A helical surface that mixes aromatic rings, amides and charges asks its partner to cover nonpolar patches without leaving polar groups unpaired. This site on a TfoX C-terminal domain-containing protein posed that problem to an antibody Fv. Every structure and change in binding described here was computed, not measured.

Target sequence: MGELSTLPNIGKTVEQQLNQVGIETIEQLTDIGSRGAWSRIKSIDHSACINRLYALEGAIEGIRWHNLSEEVKEELKDFYNTFK

Starting Fv: VH: EVQLVESGGGLVQPGGSLRLSCAASGFTFSKFNMNWVRQAPGKGLEWVGEIRSKISGSTTHYAESVKGRFTISRDDSKNSLYLQMNSLKTEDTAVYYCARSPLPPPGSSSLSNTFDPWGQGTTVTVSS VL: DIVMTQTPLSLSVTPGQPASISCKSSQSFSNEYLLMFINWVLQKPGQSPQRLIYEVSNRDSGVPDRFSGSGSGTDFTLKISRVEAEDVGVYYCMQSLKGYTFGQGTKLEIK

Co-folded model of the target and the binder:
């Protein structure tokens, strides 16, 4: 149980992956951003999906990922697709 | 000190089988994705496959050239990585390296996504 | 699959002179987050491969500053500002975004 699990959308499994890739604190996650954090997770877990990217952005913004604006979701989707 | 040591290489006939081992030490083996990479005589490096960390479900992925013939496994309690090679062909003749996918230190601003360390290699010769 | 194509495949350099190795990928790595998947590996004669450059341009620990990497999109370059005898070996670019693919290797020799 760590600091990151206190954020919305972040459960034990996601926190463990963030820790594996060198992200242990809310400040570190916020500094790296959702795109950076997701990219690091993708490098160790090719099954990382777009919903995880949304979850990370929501966590940084302090909201459930369902409440992300459509504009933000669209921008994140475009980013996600560059990895295809 | 972080070390990887391969063993189990040898001479085998086409159609035969061989099992390679890689003994790991100096790090928490279960946290890391592990890989096999080979190098045919006088040729370049060719990735063979990976097995992911325990947290990532220890799933395996293979190069197309070995899919269906090679199986990667790990035993985290023994800090060991294995490569089972079946239906061997002469083109499988190579030095086989095990290699670790590194992880960044906490708070690092960058991620090295290349292999470190590599083992010394073990030689497999497939010949009639 | 992503193909990595190196040129030249062989390079013979007088000590003290610069060297440049090109690597082209069949797929674009066009944003900063994709660059973590482009790396360079060195294999010295009779040795196992070793890490050299990661994330396009970051030198691994112990790599002299005469080595530099650059590039984006499909074009990546490794440069050695002044080649020394200890730099002989085979240099591979690699990608780790979709499986792992190495370039063919560039053999660097001293003449």
């Amino acid at each position: 149980m760590g600091e990151l699990s206190t954020l919305p959308n972040i459960g034990k499994t996601v926190e463990q992956q963030l820790n594996q890739v060198g992200i242990e604190t809310i400040e570190q996650l916020t500094d790296i951003g959702s795109r950076g954090a997701w990219s690091r997770i993708k490098s160790i877990d090719h099954s990382a999906c777009i919903n995880r990217l949304y979850a990370l952005e929501g966590a940084i913004e302090g909201i459930r990922w369902h409440n992300l604006s459509e504009e933000v979701k669209e921008e994140l989707k475009d980013f996600y697709n560059t990895f295809k | 000190e972080v070390q990887l040591v391969e063993s189990g290489g040898g001479l085998v006939q086409p159609g035969g089988s061989l099992r390679l081992s890689c003994a790991a030490s100096g790090f928490t083996f279960s946290k890391f994705n592990m890989n096999w990479v080979r190098q045919a005589p006088g040729k370049g490096l060719e990735w063979v496959g990976e097995i992911r960390s325990k947290i990532s479900g220890s799933t395996t992925h293979y190069a197309e050239s070995v899919k269906g013939r090679f199986t990667i496994s790990r035993d985290d309690s023994k800090n060991s990585l294995y490569l089972q090679m079946n239906s061997l062909k002469t083109e499988d003749t190579a030095v086989y390296y095990c290699a670790r996918s590194p992880l960044p230190p906490p708070g690092s601003s960058s991620l090295s996504n290349t292999f470190d360390p590599w083992g010394q290699g073990t030689t497999v010769t497939v010949s009639s | 699959d992503i193909v990595m194509t190196q040129t030249p495949l062989s390079l013979s350099v007088t000590p003290g002179q610069p060297a440049s190795i090109s690597c082209k990928s069949s797929q674009s790595f066009s944003n900063e987050y994709l660059l973590m998947f482009i790396n360079w590996v060195l294999q010295k004669p009779g040795q196992s491969p070793q890490r050299l450059i990661y994330e396009v341009s970051n030198r691994d620990s112990g790599v002299p500053d005469r080595f530099s990497g650059s590039g984006s999109g499909t074009d990546f370059t490794l440069k050695i500002s002044r080649v020394e005898a200890e730099d002989v070996g085979v240099y591979y670019c690699m990608q780790s975004l979709k499986g792992y693919t190495f370039g063919q290797g560039t053999k660097l020799e001293i003449k």

Numbering is sequential along each chain; antibody residues are marked VH or VL, and unmarked residues are the target's. In the starting model, VH CDR-H3 lay across Gln20 to Glu24 and Arg40, CDR-H2 reached the loop residues Asp45 and His46, and the VL loops gathered around Phe79, Phe83 and Lys84. Each mutant was made from and compared with the parent, the best design up to then.

The predicted interaction with the target benefited from VH L111Y. The leucine, in CDR-H3, had rested against Arg40; tyrosine kept that contact and added a hydrogen bond to Ser43. A ring tipped with a hydroxyl seemed to suit these neighbours on one helix. This mutant became the parent.

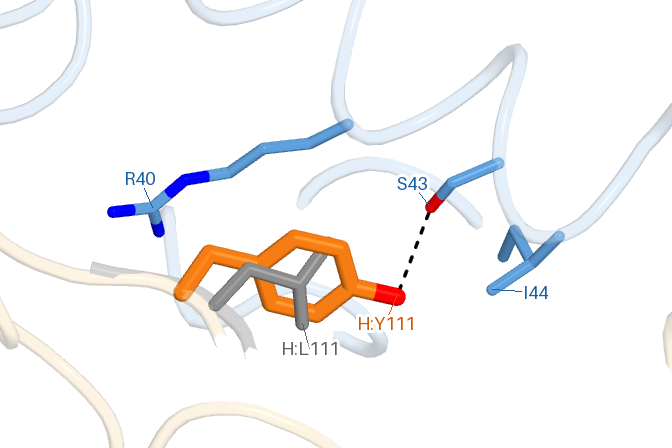
VH L111Y, with the old side chain gray, the new one orange, and target Arg40, Ser43 and Ile44 blue. Throughout, dashed lines are the polar contacts of just the one model drawn; the text follows the consensus of the predictions, so the two can differ.

With VL L97V, modelled binding deteriorated sharply. Valine still met Phe83 from CDR-L3, as leucine had, but VL Gln27 lost its hydrogen bond to the Lys84 backbone. The shorter, β-branched side chain may have seated the target's end differently.

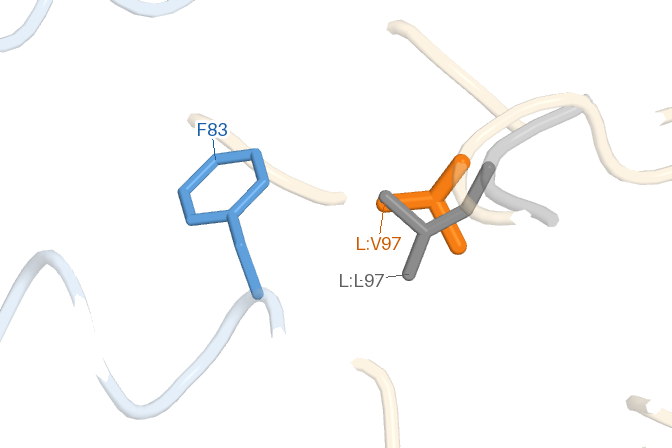
VL L97V beside target Phe83.

VH K31N/Y111L was expected to bind far more weakly than the parent. In CDR-H1, VH Asn31 made a backbone hydrogen bond with Gln20, which the lysine had only grazed. Restoring VH Leu111, however, gave up the bond to Ser43, probably accounting for part of the decline.

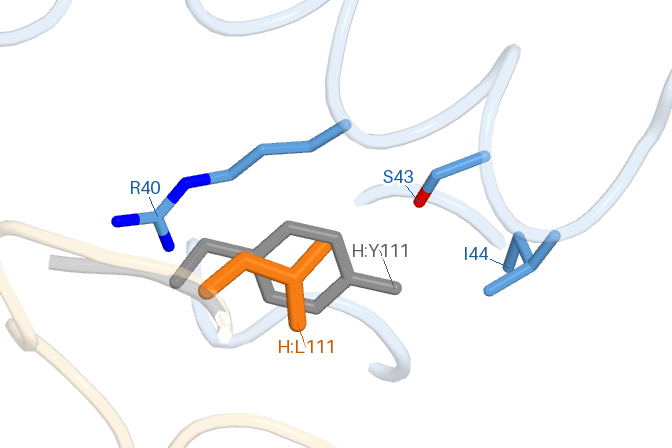
VH Y111L near target Arg40, Ser43 and Ile44.

The computed interaction suffered badly with VH P106H. Histidine preserved the proline's contact with Glu24 and added a hydrogen bond to it, yet the bonds from VH Gly107 to Gly22 and VL Gln27 to Lys84 disappeared. Proline's rigidity may have held CDR-H3 in shape for backbone pairing with Gly22.

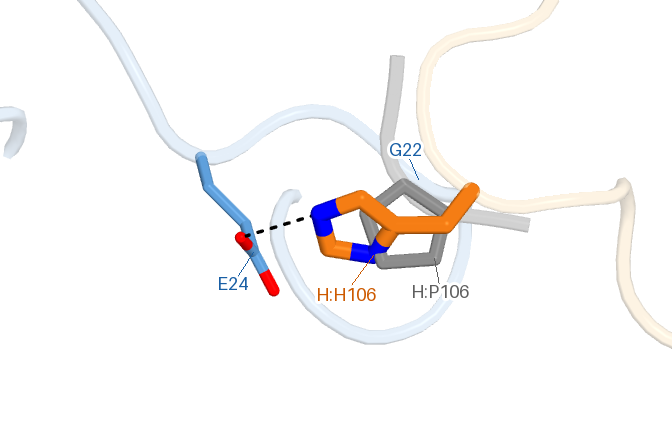
VH P106H with target Gly22 and Glu24.

With VH Y111S, predicted binding fell steeply. No reliable pose emerged, so the new contacts were unknown. Serine retained a hydroxyl but presumably lacked the reach to cover Arg40 and bond to Ser43 as tyrosine had.

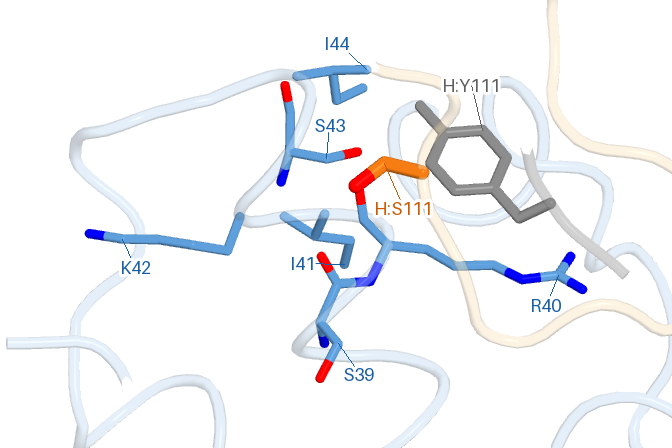
VH Y111S laid onto the parent's pose, beside target Ser39 through Ile44.

For VH R52T/Y111L, expected binding was on par with the parent's, and the parent was kept. VH Arg52 had formed a salt bridge with Asp45 and a hydrogen bond with His46, whereas threonine merely brushed Ile44. Nearby VH Ser56 now bonded to Gln17 and touched Asp45. Because the leucine again forfeited the Ser43 bond, the tie suggested that threonine supplied some compensation.

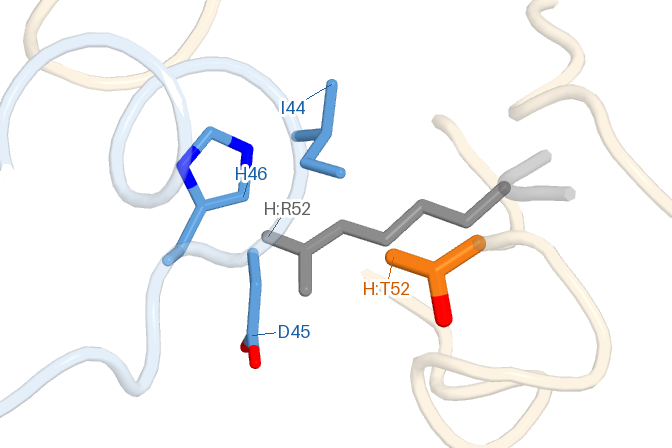
VH R52T near target Ile44, Asp45 and His46.

The modelled interaction suffered heavily under VL Y33M/L97T. In the parent, VL Tyr33 of CDR-L1 lay against Arg35, Gly36 and Phe79, and VL Leu97 against Phe83. Poorer nonpolar packing was a plausible cause, but the mutant could not be placed with confidence, nor either substitution singled out.

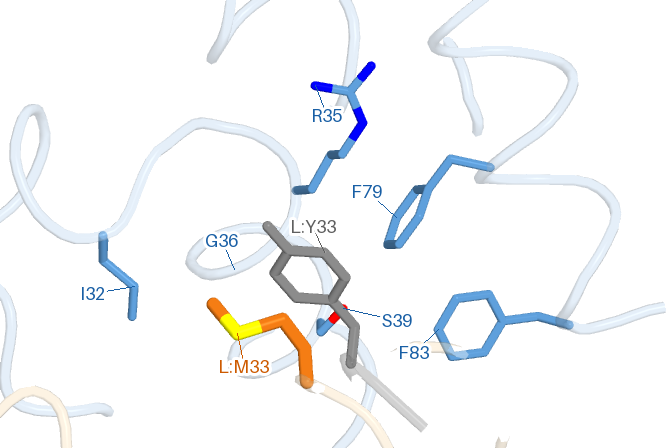
VL Y33M among target residues including Arg35, Gly36, Phe79 and Phe83.

With VH S109D/VL K98S, computed binding declined. The aspartate, like the serine before it, hardly reached Arg40, so the opposite charges formed no salt bridge. VL Ser98 lost both the lysine's packing against Lys84 and its hydrogen bond to that residue's backbone, although either substitution could have contributed.

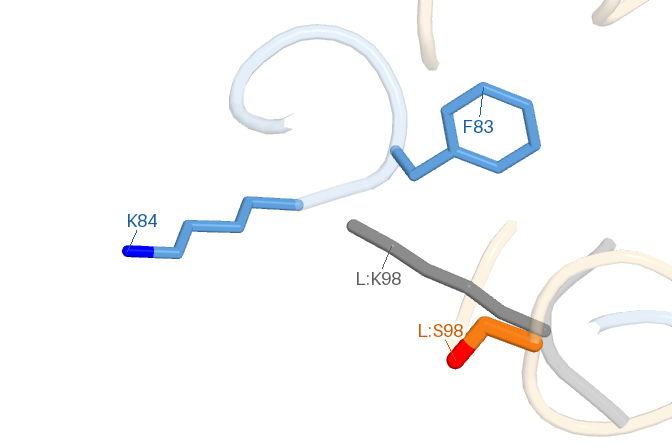
VL K98S beside target Phe83 and Lys84.

Far weaker binding was expected of VH N113W/VL Y33N. A bulky indole replaced an asparagine at the edge of Ser43, while a small amide replaced the ring covering Gly36 and Phe79. Crowding and lost packing were both possible, but there was no dependable pose to distinguish them.

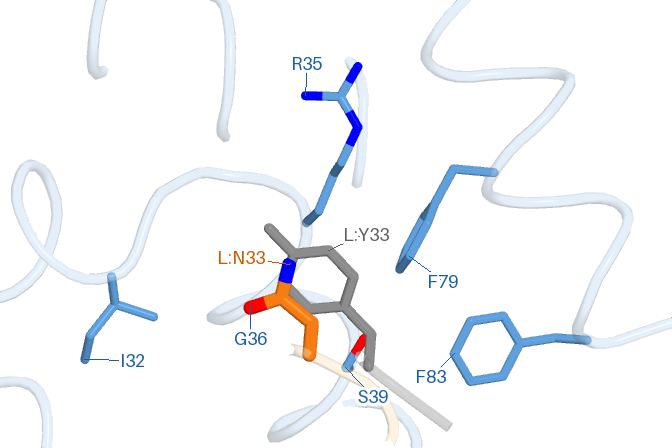
VL Y33N with target residues including Arg35, Gly36 and Phe79.

The predicted interaction was much poorer for VH S108G/VL L97I. Glycine kept the backbone hydrogen bond with Arg40, and isoleucine stayed against Phe83, but VL Gln27 again let go of Lys84. The echo of the valine mutant hinted that β-branching fitted poorly at VL position 97, though added flexibility from glycine could also have mattered.

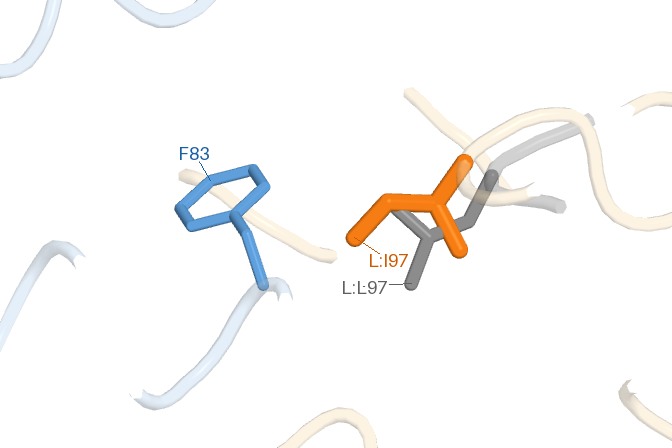
VL L97I beside target Phe83.

With VH P106Q/VL Y33Q, modelled binding dropped markedly. VH Gln106 still lay against Glu24, and VL Gln33 kept Arg35 and Phe79 but lost Gly36. Two rings had given way to flexible chains, perhaps loosening the fit at either place.

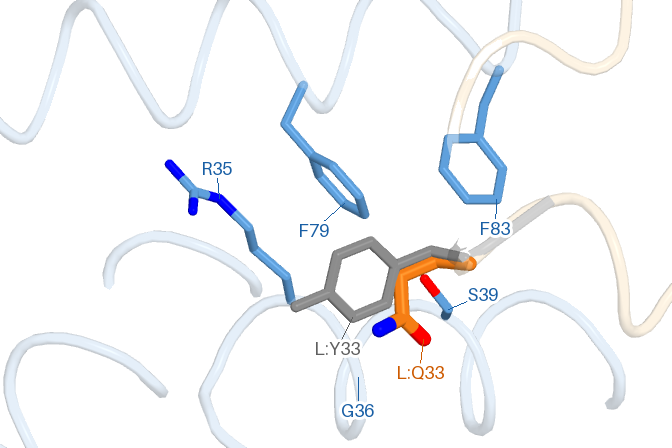
VL Y33Q with target Arg35, Gly36, Ser39, Phe79 and Phe83.

VH Y111P was expected to bind much less well than the parent. Proline touched Arg40, and VH Ser109 gained a backbone hydrogen bond with that residue, but the Ser43 bond was gone. Like leucine and serine, proline apparently could not do both of tyrosine's jobs.

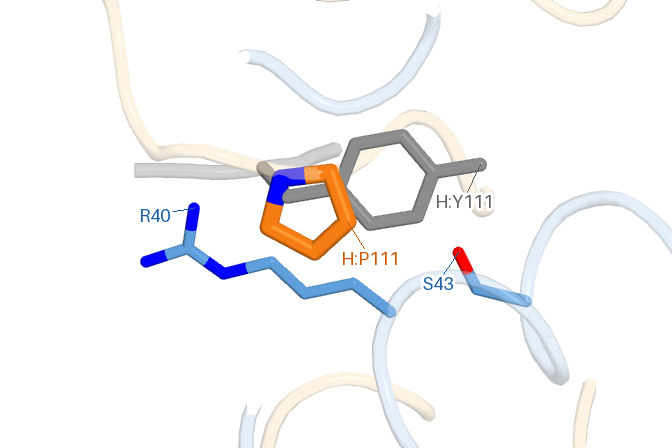
VH Y111P near target Arg40 and Ser43, with the parent laid onto the new pose.

The computed interaction suffered greatly from VH N33D/VL S30L. VH position 33 remained at the margin of Ile44, and VL Leu30 lost the serine's faint contact with Thr82. Elsewhere, new hydrogen bonds formed, but the VH Arg52 salt bridge to Asp45 and the VL Lys98 packing on Lys84 vanished. The added negative charge might have distracted the arginine, though its effect was not isolated.

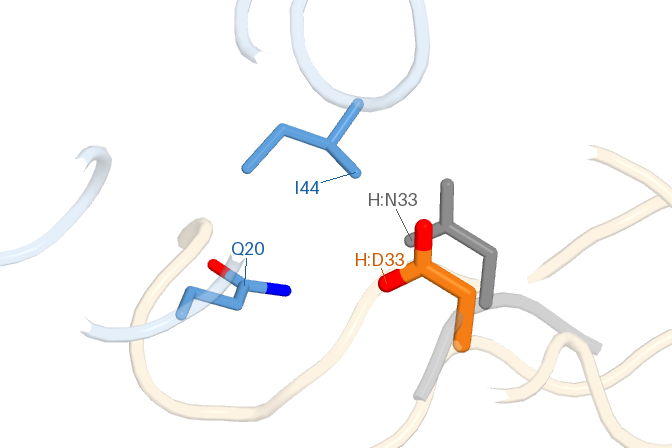
VH N33D with target Gln20 and Ile44.

With VH R52K, predicted binding held steady, and the parent stayed. Lysine kept a hydrogen bond to His46 and leaned on Ile44 but did not pair with Asp45. That salt bridge evidently added little, as is common when ion pairs compete with water.

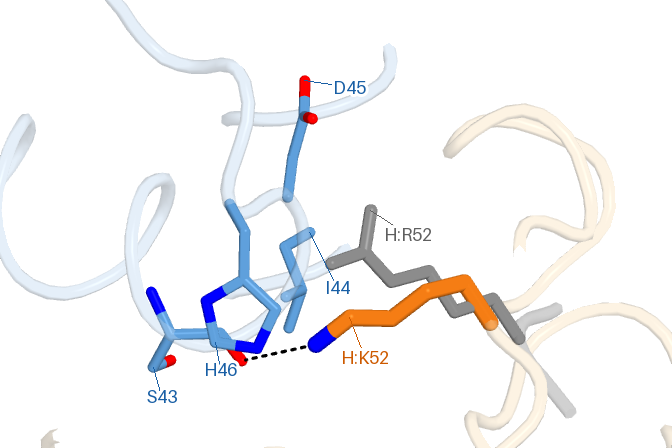
VH R52K beside target Ser43 through His46.

For VH K31N/R52T, expected binding was stronger than the parent's. VH Asn31 again made its backbone hydrogen bond with Gln20. The arginine's bonds to Asp45 and His46 were lost, but VH Glu50 and framework VH His61 settled against His46, and VH Ser56 bonded to Gln17. The smaller threonine may have let these neighbours approach. Neither substitution was tested alone, and both passed into the new parent alongside VH Tyr111.

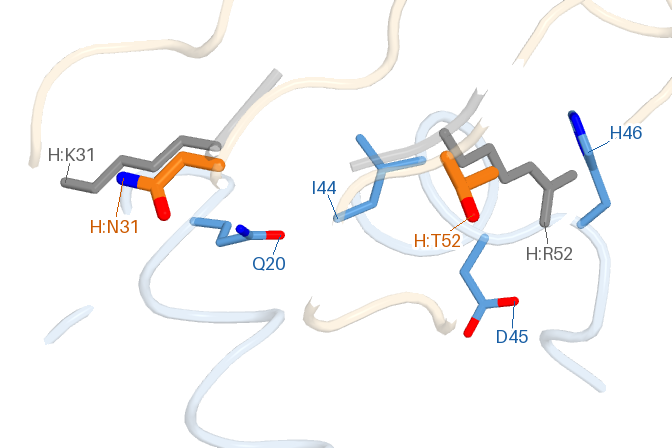
VH K31N/R52T with target Gln20, Ile44, Asp45 and His46.

The modelled interaction suffered severely with VL M36L. Leucine contacted Ser39 from CDR-L1 just as methionine had, while VH Glu50 left His46 and VH Ser109 gained a backbone bond with Arg40. These small shifts did not explain so large a loss.

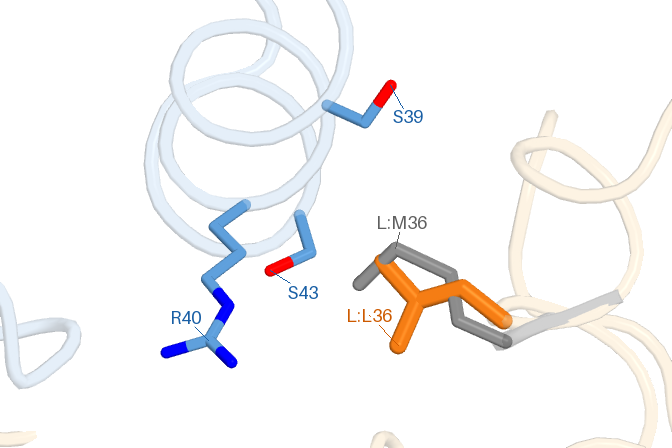
VL M36L near target Ser39, Arg40 and Ser43.

The best design overall was VH K31N/R52T/L111Y, with a confidently modelled interface and far better predicted binding than the start.

Final Fv: VH: EVQLVESGGGLVQPGGSLRLSCAASGFTFSNFNMNWVRQAPGKGLEWVGEITSKISGSTTHYAESVKGRFTISRDDSKNSLYLQMNSLKTEDTAVYYCARSPLPPPGSSSYSNTFDPWGQGTTVTVSS VL: DIVMTQTPLSLSVTPGQPASISCKSSQSFSNEYLLMFINWVLQKPGQSPQRLIYEVSNRDSGVPDRFSGSGSGTDFTLKISRVEAEDVGVYYCMQSLKGYTFGQGTKLEIK

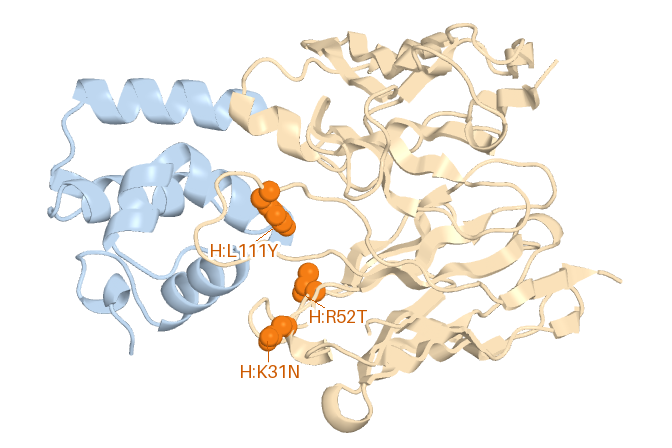
The final complex, with the target pale blue, the Fv pale orange and the side chains changed from the start as orange spheres.

The predictions favored a binder with tyrosine at VH 111, able to lie on Arg40 while bonding to Ser43. They also favored a compact threonine at VH 52 together with asparagine at VH 31, which left surrounding residues to engage His46 and Gln17; a salt bridge to Asp45 appeared dispensable. Proline at VH 106 by Glu24, leucine at VL 97 against Phe83 and methionine at VL 36 against Ser39 were best retained. On the weaker evidence of double mutants, so were the aromatic VL Tyr33 over Gly36 and Phe79 and the long VL Lys98 reaching Lys84. The changes to avoid were shrinking VH Tyr111, relaxing CDR-H3 at VH Pro106, and swapping VL Leu97 or VL Met36 for a similar but differently branched side chain.